# Substitutions in a minibinder against a PadR family regulator

The starting design is a 63-residue minibinder that lays two helices against its target, a PadR family transcriptional regulator from Sulfolobaceae.

Starting binder: GEREKRKAILRVIAPIIRQFGIDYEQSVLDDKKSSEKDKKAARLIMDAFAELADDFLEIIANL

Target: MKGERMIILRGLLPVFVSFIIYKRGKRARAADIVKDLQCLYGKPIPKSLVFTTLKRLIRYGVVEKETDGNRTFYILNEDGEVFLIRHIEILKNLNVVIQKVIKEMENNG

In silico complex, binder last:
Amino acid sequence: MKGERMIILRGLLPVFVSFIIYKRGKRARAADIVKDLQCLYGKPIPKSLVFTTLKRLIRYGVVEKETDGNRTFYILNEDGEVFLIRHIEILKNLNVVIQKVIKEMENNG
Amino acid sequence: GEREKRKAILRVIAPIIRQFGIDYEQSVLDDKKSSEKDKKAARLIMDAFAELADDFLEIIANL
């Protein structure tokens, strides 16, 4: 009951946040990232989780933080574009394997 | 029943996800044509897949 509800797959947040920044012209405010992420998930996402993800992306050197006036923007750089493209490619391959495993287990028990 | 079936599926999937990330990074490191950008991306992807595997183990623990 507790575990079936509201478990956010934190391992997918780096690619989803990068995707959202990319879609906004590779430049986005945190508030817009939160909004778009909630739309993608179809449910509320804690703001703190988005900031934690952004800090991870910055630490890895795929996102940069910039200030324009009193506003903070998050920039997906060239390393981040490579990360996004590669992650989507490998997710496609993983999805094929996962679907096969699920079908076998549902059919055979 | 259904809960046990979901647990069984996730127990099989989690190590597959973790190994995919490990194998992907290794393949990038082994490829002489890989750029520094490719290696950086592969490390982050491997770490992300390890975390995703842990997400599924957490789901199992709470079912």
């Amino acid at each position: 009951m507790k575990g079936e509800r509201m478990i956010i797959l934190r391992g997918l947040l780096p690619v989803f946040v990068s995707f959202i920044i990319y879609k906004r012209g590779k430049r986005a405010r945190a508030a817009d990232i939160v909004k778009d992420l909630q739309c993608l998930y179809g449910k509320p996402i804690p703001k703190s989780l988005v900031f934690t993800t952004l800090k991870r992306l910055i630490r890895y050197g795929v996102v940069e933080k910039e200030t324009d006036g009193n506003r903070t923007f998050y920039i997906l750089n060239e390393d981040g574009e490579v990360f996004l493209i590669r992650h989507i490619e490998i997710l496609k391959n993983l999805n094929v394997v996962i679907q096969k495993v699920i079908k076998e287990m549902e059919n055979n028990g | 029943g259904e809960r046990e079936k979901r647990k069984a599926i996730l127990r099989v999937i989690a190590p597959i996800i973790r190994q995919f990330g490990i194998d992907y990074e290794q393949s990038v490191l082994d490829d002489k044509k890989s750029s520094e950008k490719d290696k950086k991306a592969a490390r982050l992807i491997m770490d992300a897949f390890a975390e995703l595997a842990d997400d599924f183990l957490e789901i199992i623990a709470n079912l």

In binder helix 1, I9, V12, I13, I17, F20 and Y24 follow a largely hydrophobic target stripe from M105 to I90. Helix 2 begins with salt bridges from K37, D38 and K40 to target D79 and R86. Its nonpolar middle covers the surface around target F83 and H87, and farther along, E51 and D55 pair with target R56 and R10.

All structures and binding effects here are computed, and would need experiments to confirm them. Each trial is compared with the parent sequence, the best design up to that point.

## Trial 1: Y24H

Y24H is predicted to be harmless, with no clear gain. Histidine touches target I90 from helix 1 just as tyrosine does, suggesting that the smaller ring suffices. The starting design remains the parent sequence.

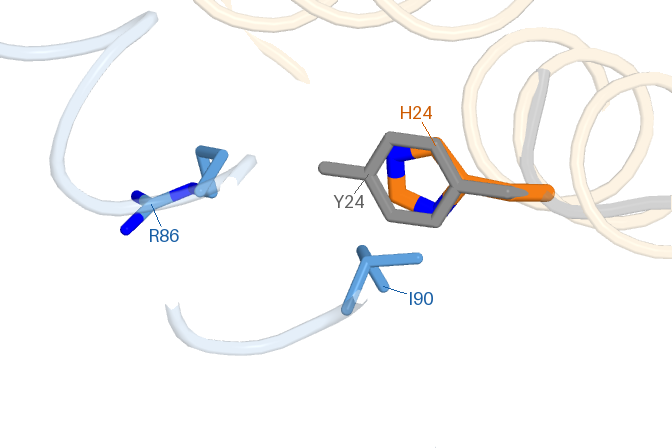
Y24H near target R86 and I90, with the old side chain gray, the new one orange and target residues blue. Dashes in these pictures mark polar contacts in a single prediction; the text follows the consensus of the predictions, so the two can differ.

## Trial 2: F20M/D55Y

With F20M/D55Y, computed binding goes down sharply. The variant cannot be placed reliably, so its contacts are unknown. In the parent sequence, F20 covers target I90, N93 and L94, while D55 forms a salt bridge with target R10 and hydrogen bonds to the backbone of R10 and G11. Losing either the ring or the carboxylate could be responsible.

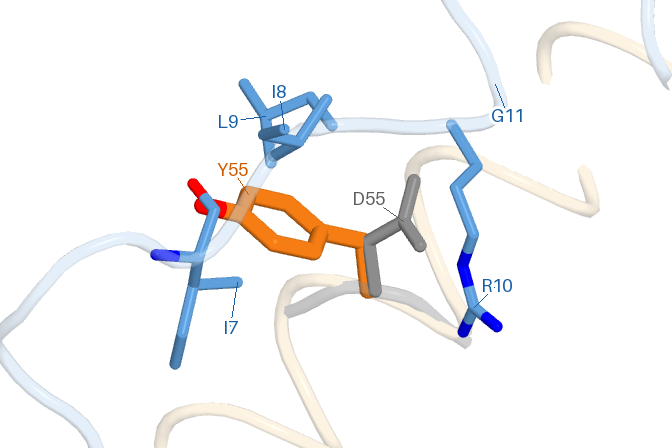
D55Y, overlaid on the parent's pose, beside target I7 through G11.

## Trial 3: Y24W/K40N

Y24W/K40N comes out behind in the prediction. Tryptophan keeps target I90 and also reaches R86. Asparagine trades the lysine's salt bridge with target D79 for a hydrogen bond to the backbone of target Y60, and binder K37 leaves target V82. The lost charge pair is a plausible cost, though the bulkier ring may also contribute.

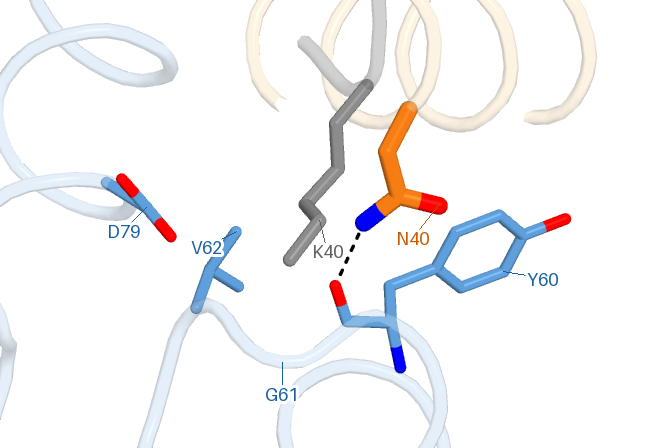
K40N with target Y60, G61, V62 and D79.

## Trial 4: L44R

L44R is computed to be unfavorable. The helix 2 leucine lies among target Y60, V62 and F83. Arginine retains both aromatic neighbors and hydrogen bonds to the Y60 backbone, but loses V62, while binder K40 loses its salt bridge to target D79. A long, charged side chain seems poorly suited to this hydrophobic patch.

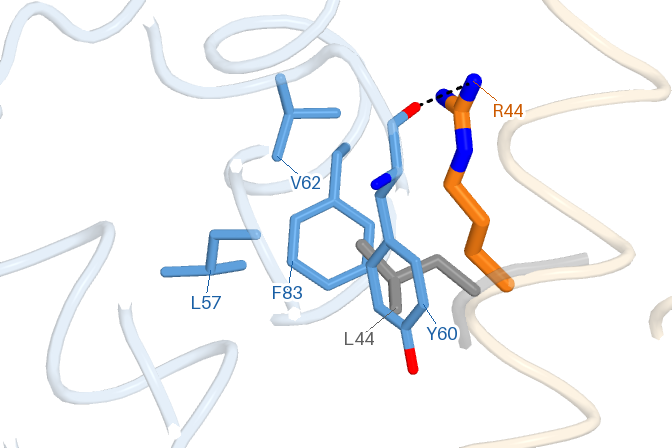
L44R among target L57, Y60, V62 and F83.

## Trial 5: N62E

N62E leaves predicted affinity about the same. Near the end of helix 2, asparagine has no lasting partner, whereas glutamate pairs with target R5 and touches I7. Salt bridges at an exposed edge often barely repay the cost of displacing water, which may apply here. The substitution is not kept.

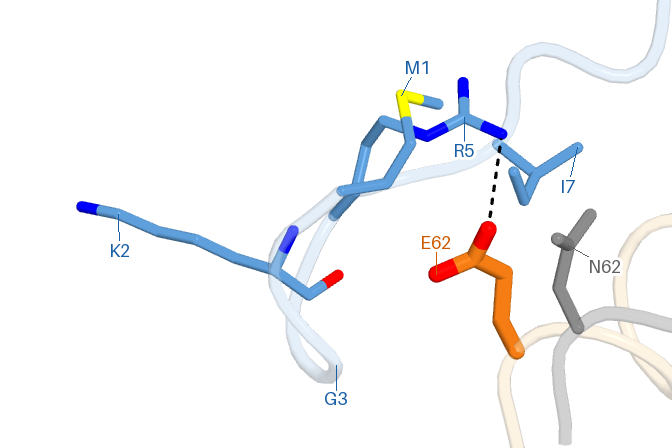
N62E near target M1, K2, G3, R5 and I7.

## Trial 6: F20Y/L63V

Predicted affinity decreases with F20Y/L63V. Tyrosine preserves the phenylalanine's contacts with target I90 and L94 but loses N93. The binder's last residue makes no persistent contact as either leucine or valine. The added hydroxyl is therefore the likelier cause, although the substitutions are not tested separately.

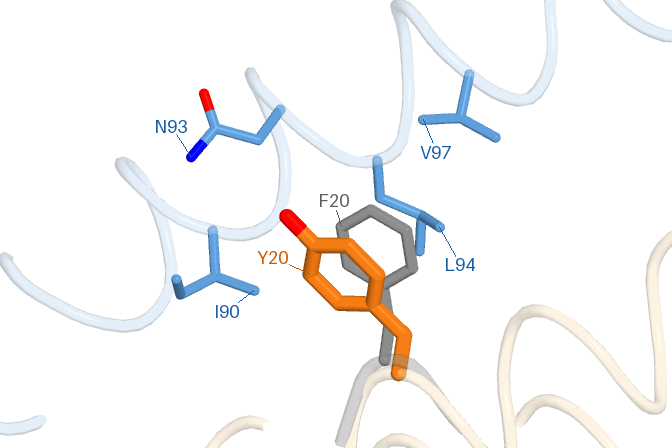
F20Y against target I90, N93, L94 and V97.

## Trial 7: D38W

D38W is predicted to be harmful. A salt bridge to target R86 gives way to a ring lying against V82 and R86. Binder R43 gains target Y60, but binder F20, K37 and K40 lose packing against target I90, V82 and D79, respectively. The bulky indole may be unsettling the surrounding interface.

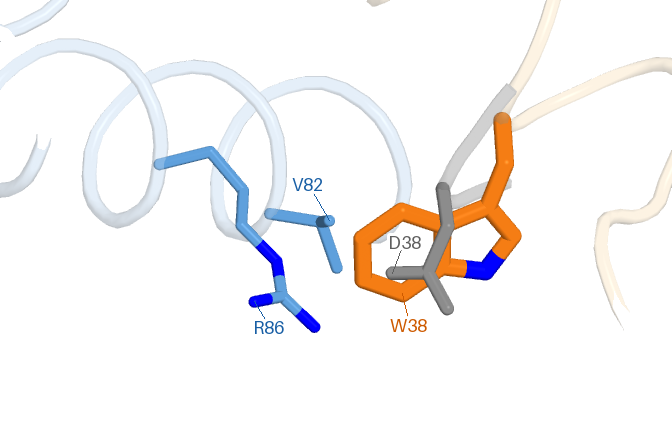
D38W beside target V82 and R86.

## Trial 8: Y24H/A48L

Y24H/A48L comes out ahead in the prediction and becomes the parent sequence. Midway along helix 2, alanine only grazes target G11 and H87, while leucine reaches P14 and F83. Histidine still touches target I90. Binder K40 gains hydrogen bonds to the backbone of target Y60 and G61, although binder L44 loses target V62 and binder D47 loses its hydrogen bond to Y60.

Because Y24H alone is neutral, the gain probably comes from leucine filling hydrophobic space that alanine leaves open.

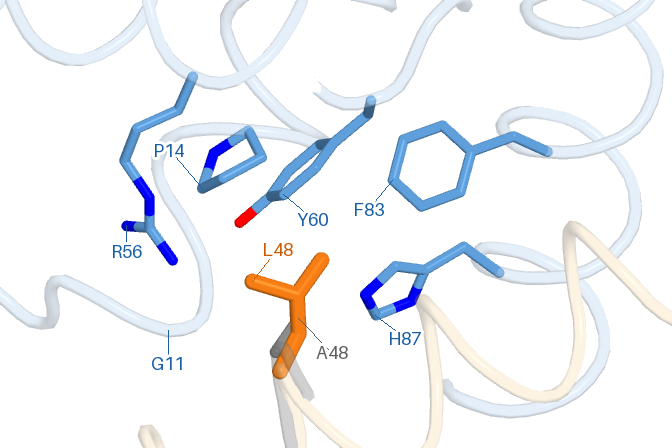
A48L with target G11, P14, R56, Y60, F83 and H87.

## Trial 9: L48N

L48N is computed to be strongly unfavorable. Asparagine keeps target P14 and hydrogen bonds to R56, but no longer meets F83. Binder K37 and D38 also lose their salt bridges, though E25 gains one. Since asparagine is not much smaller than leucine, the likely problem is a polar amide in a site that favors hydrocarbon.

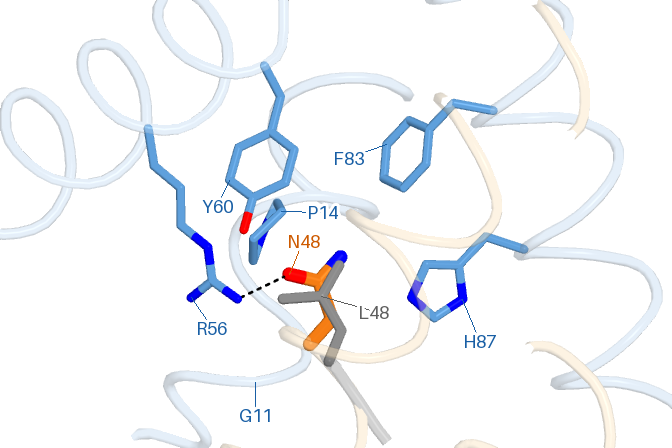
L48N in the site around target P14, R56 and F83.

## Trial 10: K40R/E51G

K40R/E51G falls far behind in the prediction. Arginine maintains the salt bridge with target D79 but lacks the lysine's backbone hydrogen bonds to Y60 and G61. Glycine removes the salt bridge with target R56 and only brushes G11. It also tends to destabilize helices, so helix 2 may suffer, but the blame cannot be assigned to one substitution.

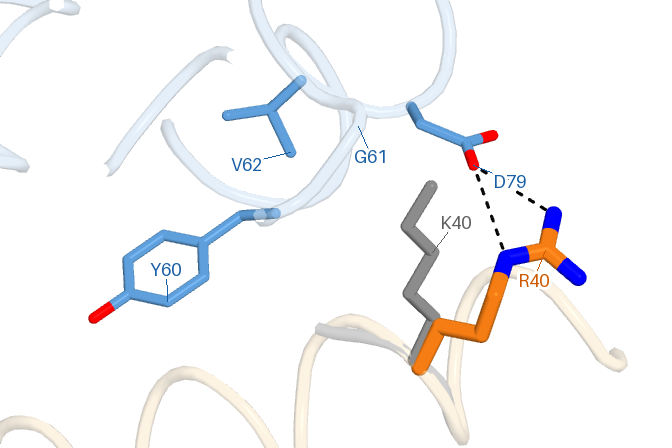
K40R near target Y60, G61, V62 and D79.

## Trial 11: K37S/L48I

Computed binding goes down with K37S/L48I. Serine offers target D79 a hydrogen bond in place of a salt bridge. Isoleucine keeps target P14 and F83 and adds G11 and H87, while binder A41 loses target V82. More neighbors need not mean a better fit: branching close to the backbone may crowd the site, or the missing charge may be the cost.

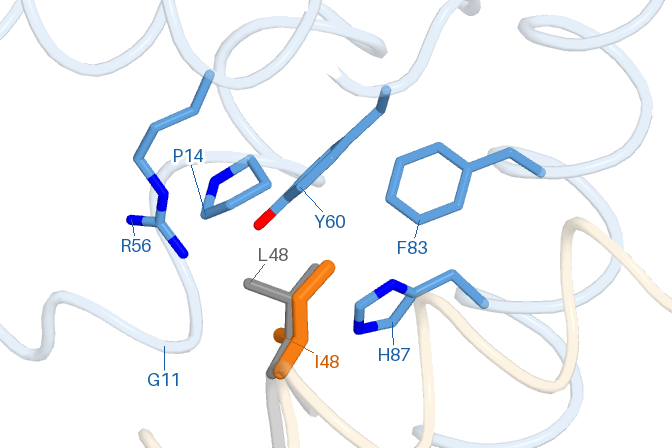
L48I among target G11, P14, F83 and H87.

## Trial 12: H24F/D55F

H24F/D55F is predicted to be very harmful, and the modelled complex is too uncertain to assign contacts. Phenylalanine cannot reproduce the salt bridge and backbone hydrogen bonds that binder D55 makes at target R10 and G11. Binder position 24, beside target I90, accepts both tyrosine and histidine. Together with trial 2, this points toward D55, though neither trial changes it alone.

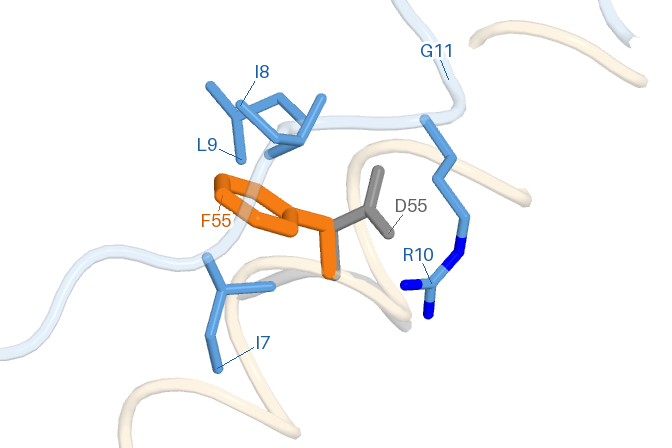
D55F, overlaid on the parent's pose, with target I7 through G11.

## Trial 13: K5R/F49W

Predicted affinity decreases steeply with K5R/F49W. Binder position 5 goes from marginal contact with target E106 and G109 to no stable partner. Tryptophan keeps the phenylalanine's neighbors, target H87, I90, L91 and L94, and adds a hydrogen bond to H87.

In helix 1, however, V12, I13 and I17 lose target M105, I102 and I98, respectively, while binder I16 and E25 gain contacts. The larger ring may displace that helix, although an effect of K5R cannot be excluded.

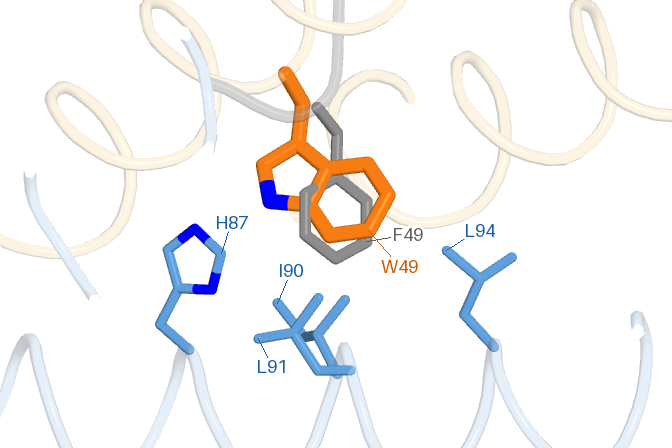
F49W against target H87, I90, L91 and L94.

## Trial 14: A41I

With A41I, computed binding goes up, and the substitution joins the parent sequence. Alanine, early in helix 2, already touches target V82 and F83; isoleucine keeps both and extends to D79. Binder I45 also reaches target I90. Fuller nonpolar packing appears to outweigh the backbone hydrogen bonds that binder K40 loses.

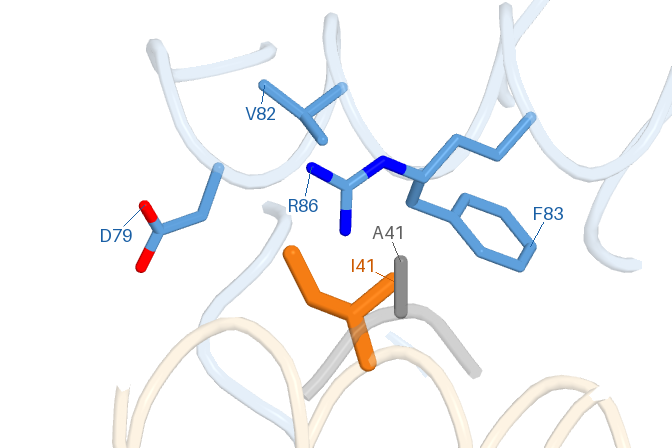
A41I beside target D79, V82, F83 and R86.

## Trial 15: I17T/D47E

I17T/D47E is computed to be favorable, and both substitutions are carried forward. In helix 1, threonine keeps target L94 but gives up I98. Nearby, binder I9, I16 and F20 gain target I102, V97 and I90, respectively, while binder I13 loses I102.

In helix 2, D47 has no consistent partner, but glutamate, one methylene longer, forms a salt bridge with target R56 and a hydrogen bond with Y60. That extra reach is an attractive explanation, although the repacking of helix 1 may matter too.

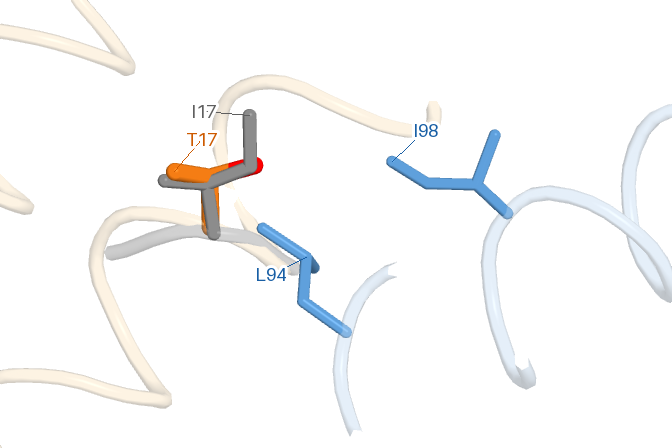
I17T with target L94 and I98.

## Trial 16: F20H

F20H comes out behind in the prediction. Histidine stays against target I90, N93 and L94 and adds backbone hydrogen bonds, but misses V97. Binder I9 and I16 lose their recently gained contacts, and K37 its salt bridge. This mostly nonpolar surface seems to prefer a nonpolar ring, consistent with trial 6.

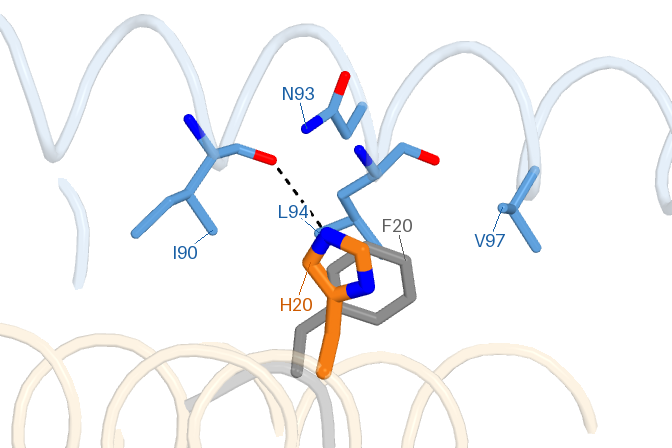
F20H near target I90, N93, L94 and V97.

## Trial 17: D38S

Computed binding is essentially unchanged by D38S, and the parent sequence stands. Serine scarcely reaches target R86, so the aspartate's salt bridge appears dispensable here. This suggests that the penalty in trial 7 owes more to added bulk than to lost charge, though the parent sequences differ.

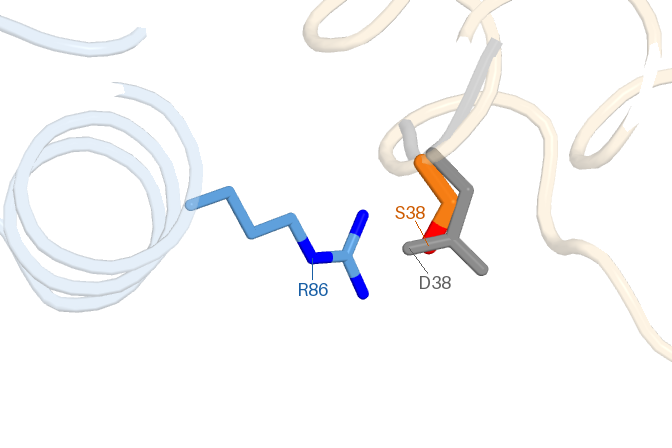
D38S beside target R86.

## Trial 18: H24K/E51Y

H24K/E51Y is computed to be highly unfavorable. Lysine still touches target I90. Tyrosine rests against target R10 and R56 but cannot replace the glutamate's salt bridge to R56, and binder R43 loses target Y60. As in trial 10, removing E51 accompanies a large drop, suggesting that its charge matters. The new lysine near target R86 could also be costly.

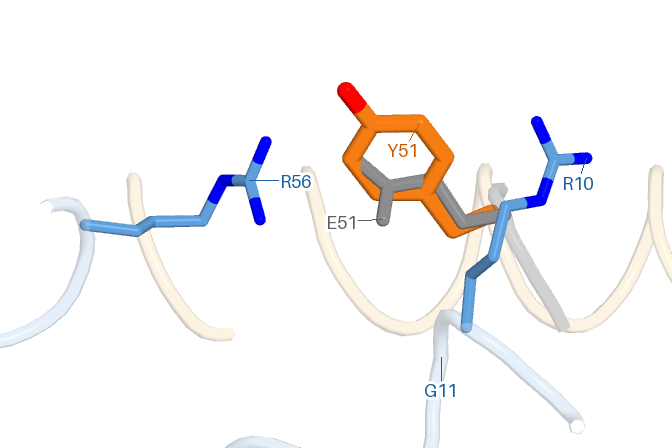
E51Y with target R10, G11 and R56.

## Trial 19: A8R/R43K

Predicted affinity decreases with A8R/R43K. In helix 1, arginine lies against target M105, which alanine hardly reaches. In helix 2, lysine preserves the contact with target Y60. Target R86 switches its salt bridge from binder D38 to E25. These contacts do not clearly explain the decline.

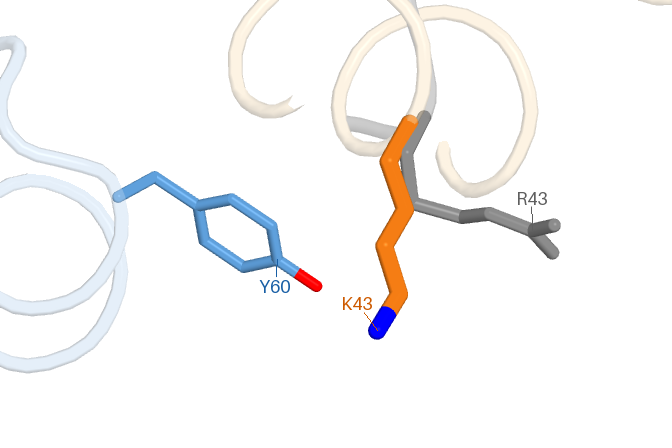
R43K next to target Y60.

## The final design

The best design is that of trial 15. It carries I17T/Y24H/A41I/D47E/A48L and comes out far ahead of the start in the prediction.

Final binder: GEREKRKAILRVIAPITRQFGIDHEQSVLDDKKSSEKDKKIARLIMELFAELADDFLEIIANL

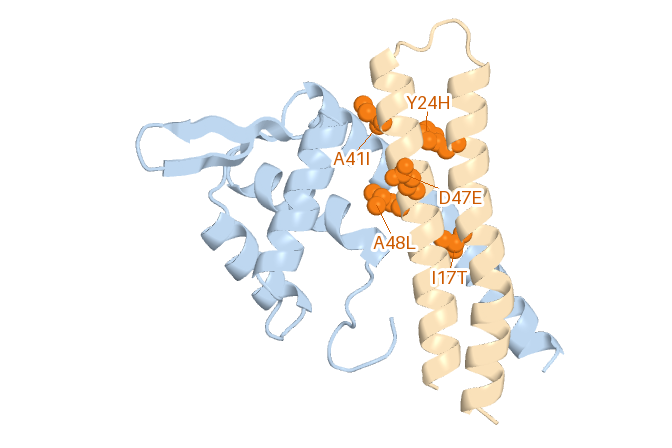
The final complex, with the target pale blue, the binder pale orange and side chains that differ from the start as orange spheres.

## What this target wants from a binder

The predictions favor a well-filled hydrophobic center around target F83, supplied by isoleucine at binder position 41 and leucines at 44 and 48, alongside I45. Phenylalanines at binder positions 20 and 49 cover target I90 and L94, and the aliphatic residues of helix 1 extend that surface toward target M105.

Beside this center, the favored design is acidic. Binder E47 and E51 pair with target R56, while binder D55 engages target R10 and the adjoining backbone. The evidence for these acids, and for F49, comes from paired substitutions and is less direct. At the edges, Y24H, D38S and N62E each make little predicted difference.

The predictions argue against arginine at binder position 44, asparagine at 48, polar rings at 20, and tryptophan at 38 or, less certainly, 49. They also favor leaving E51 and D55 in place. Within the hydrophobic center, the favored side chain is nonpolar and sized to fit, even when an alternative offers an extra hydrogen bond.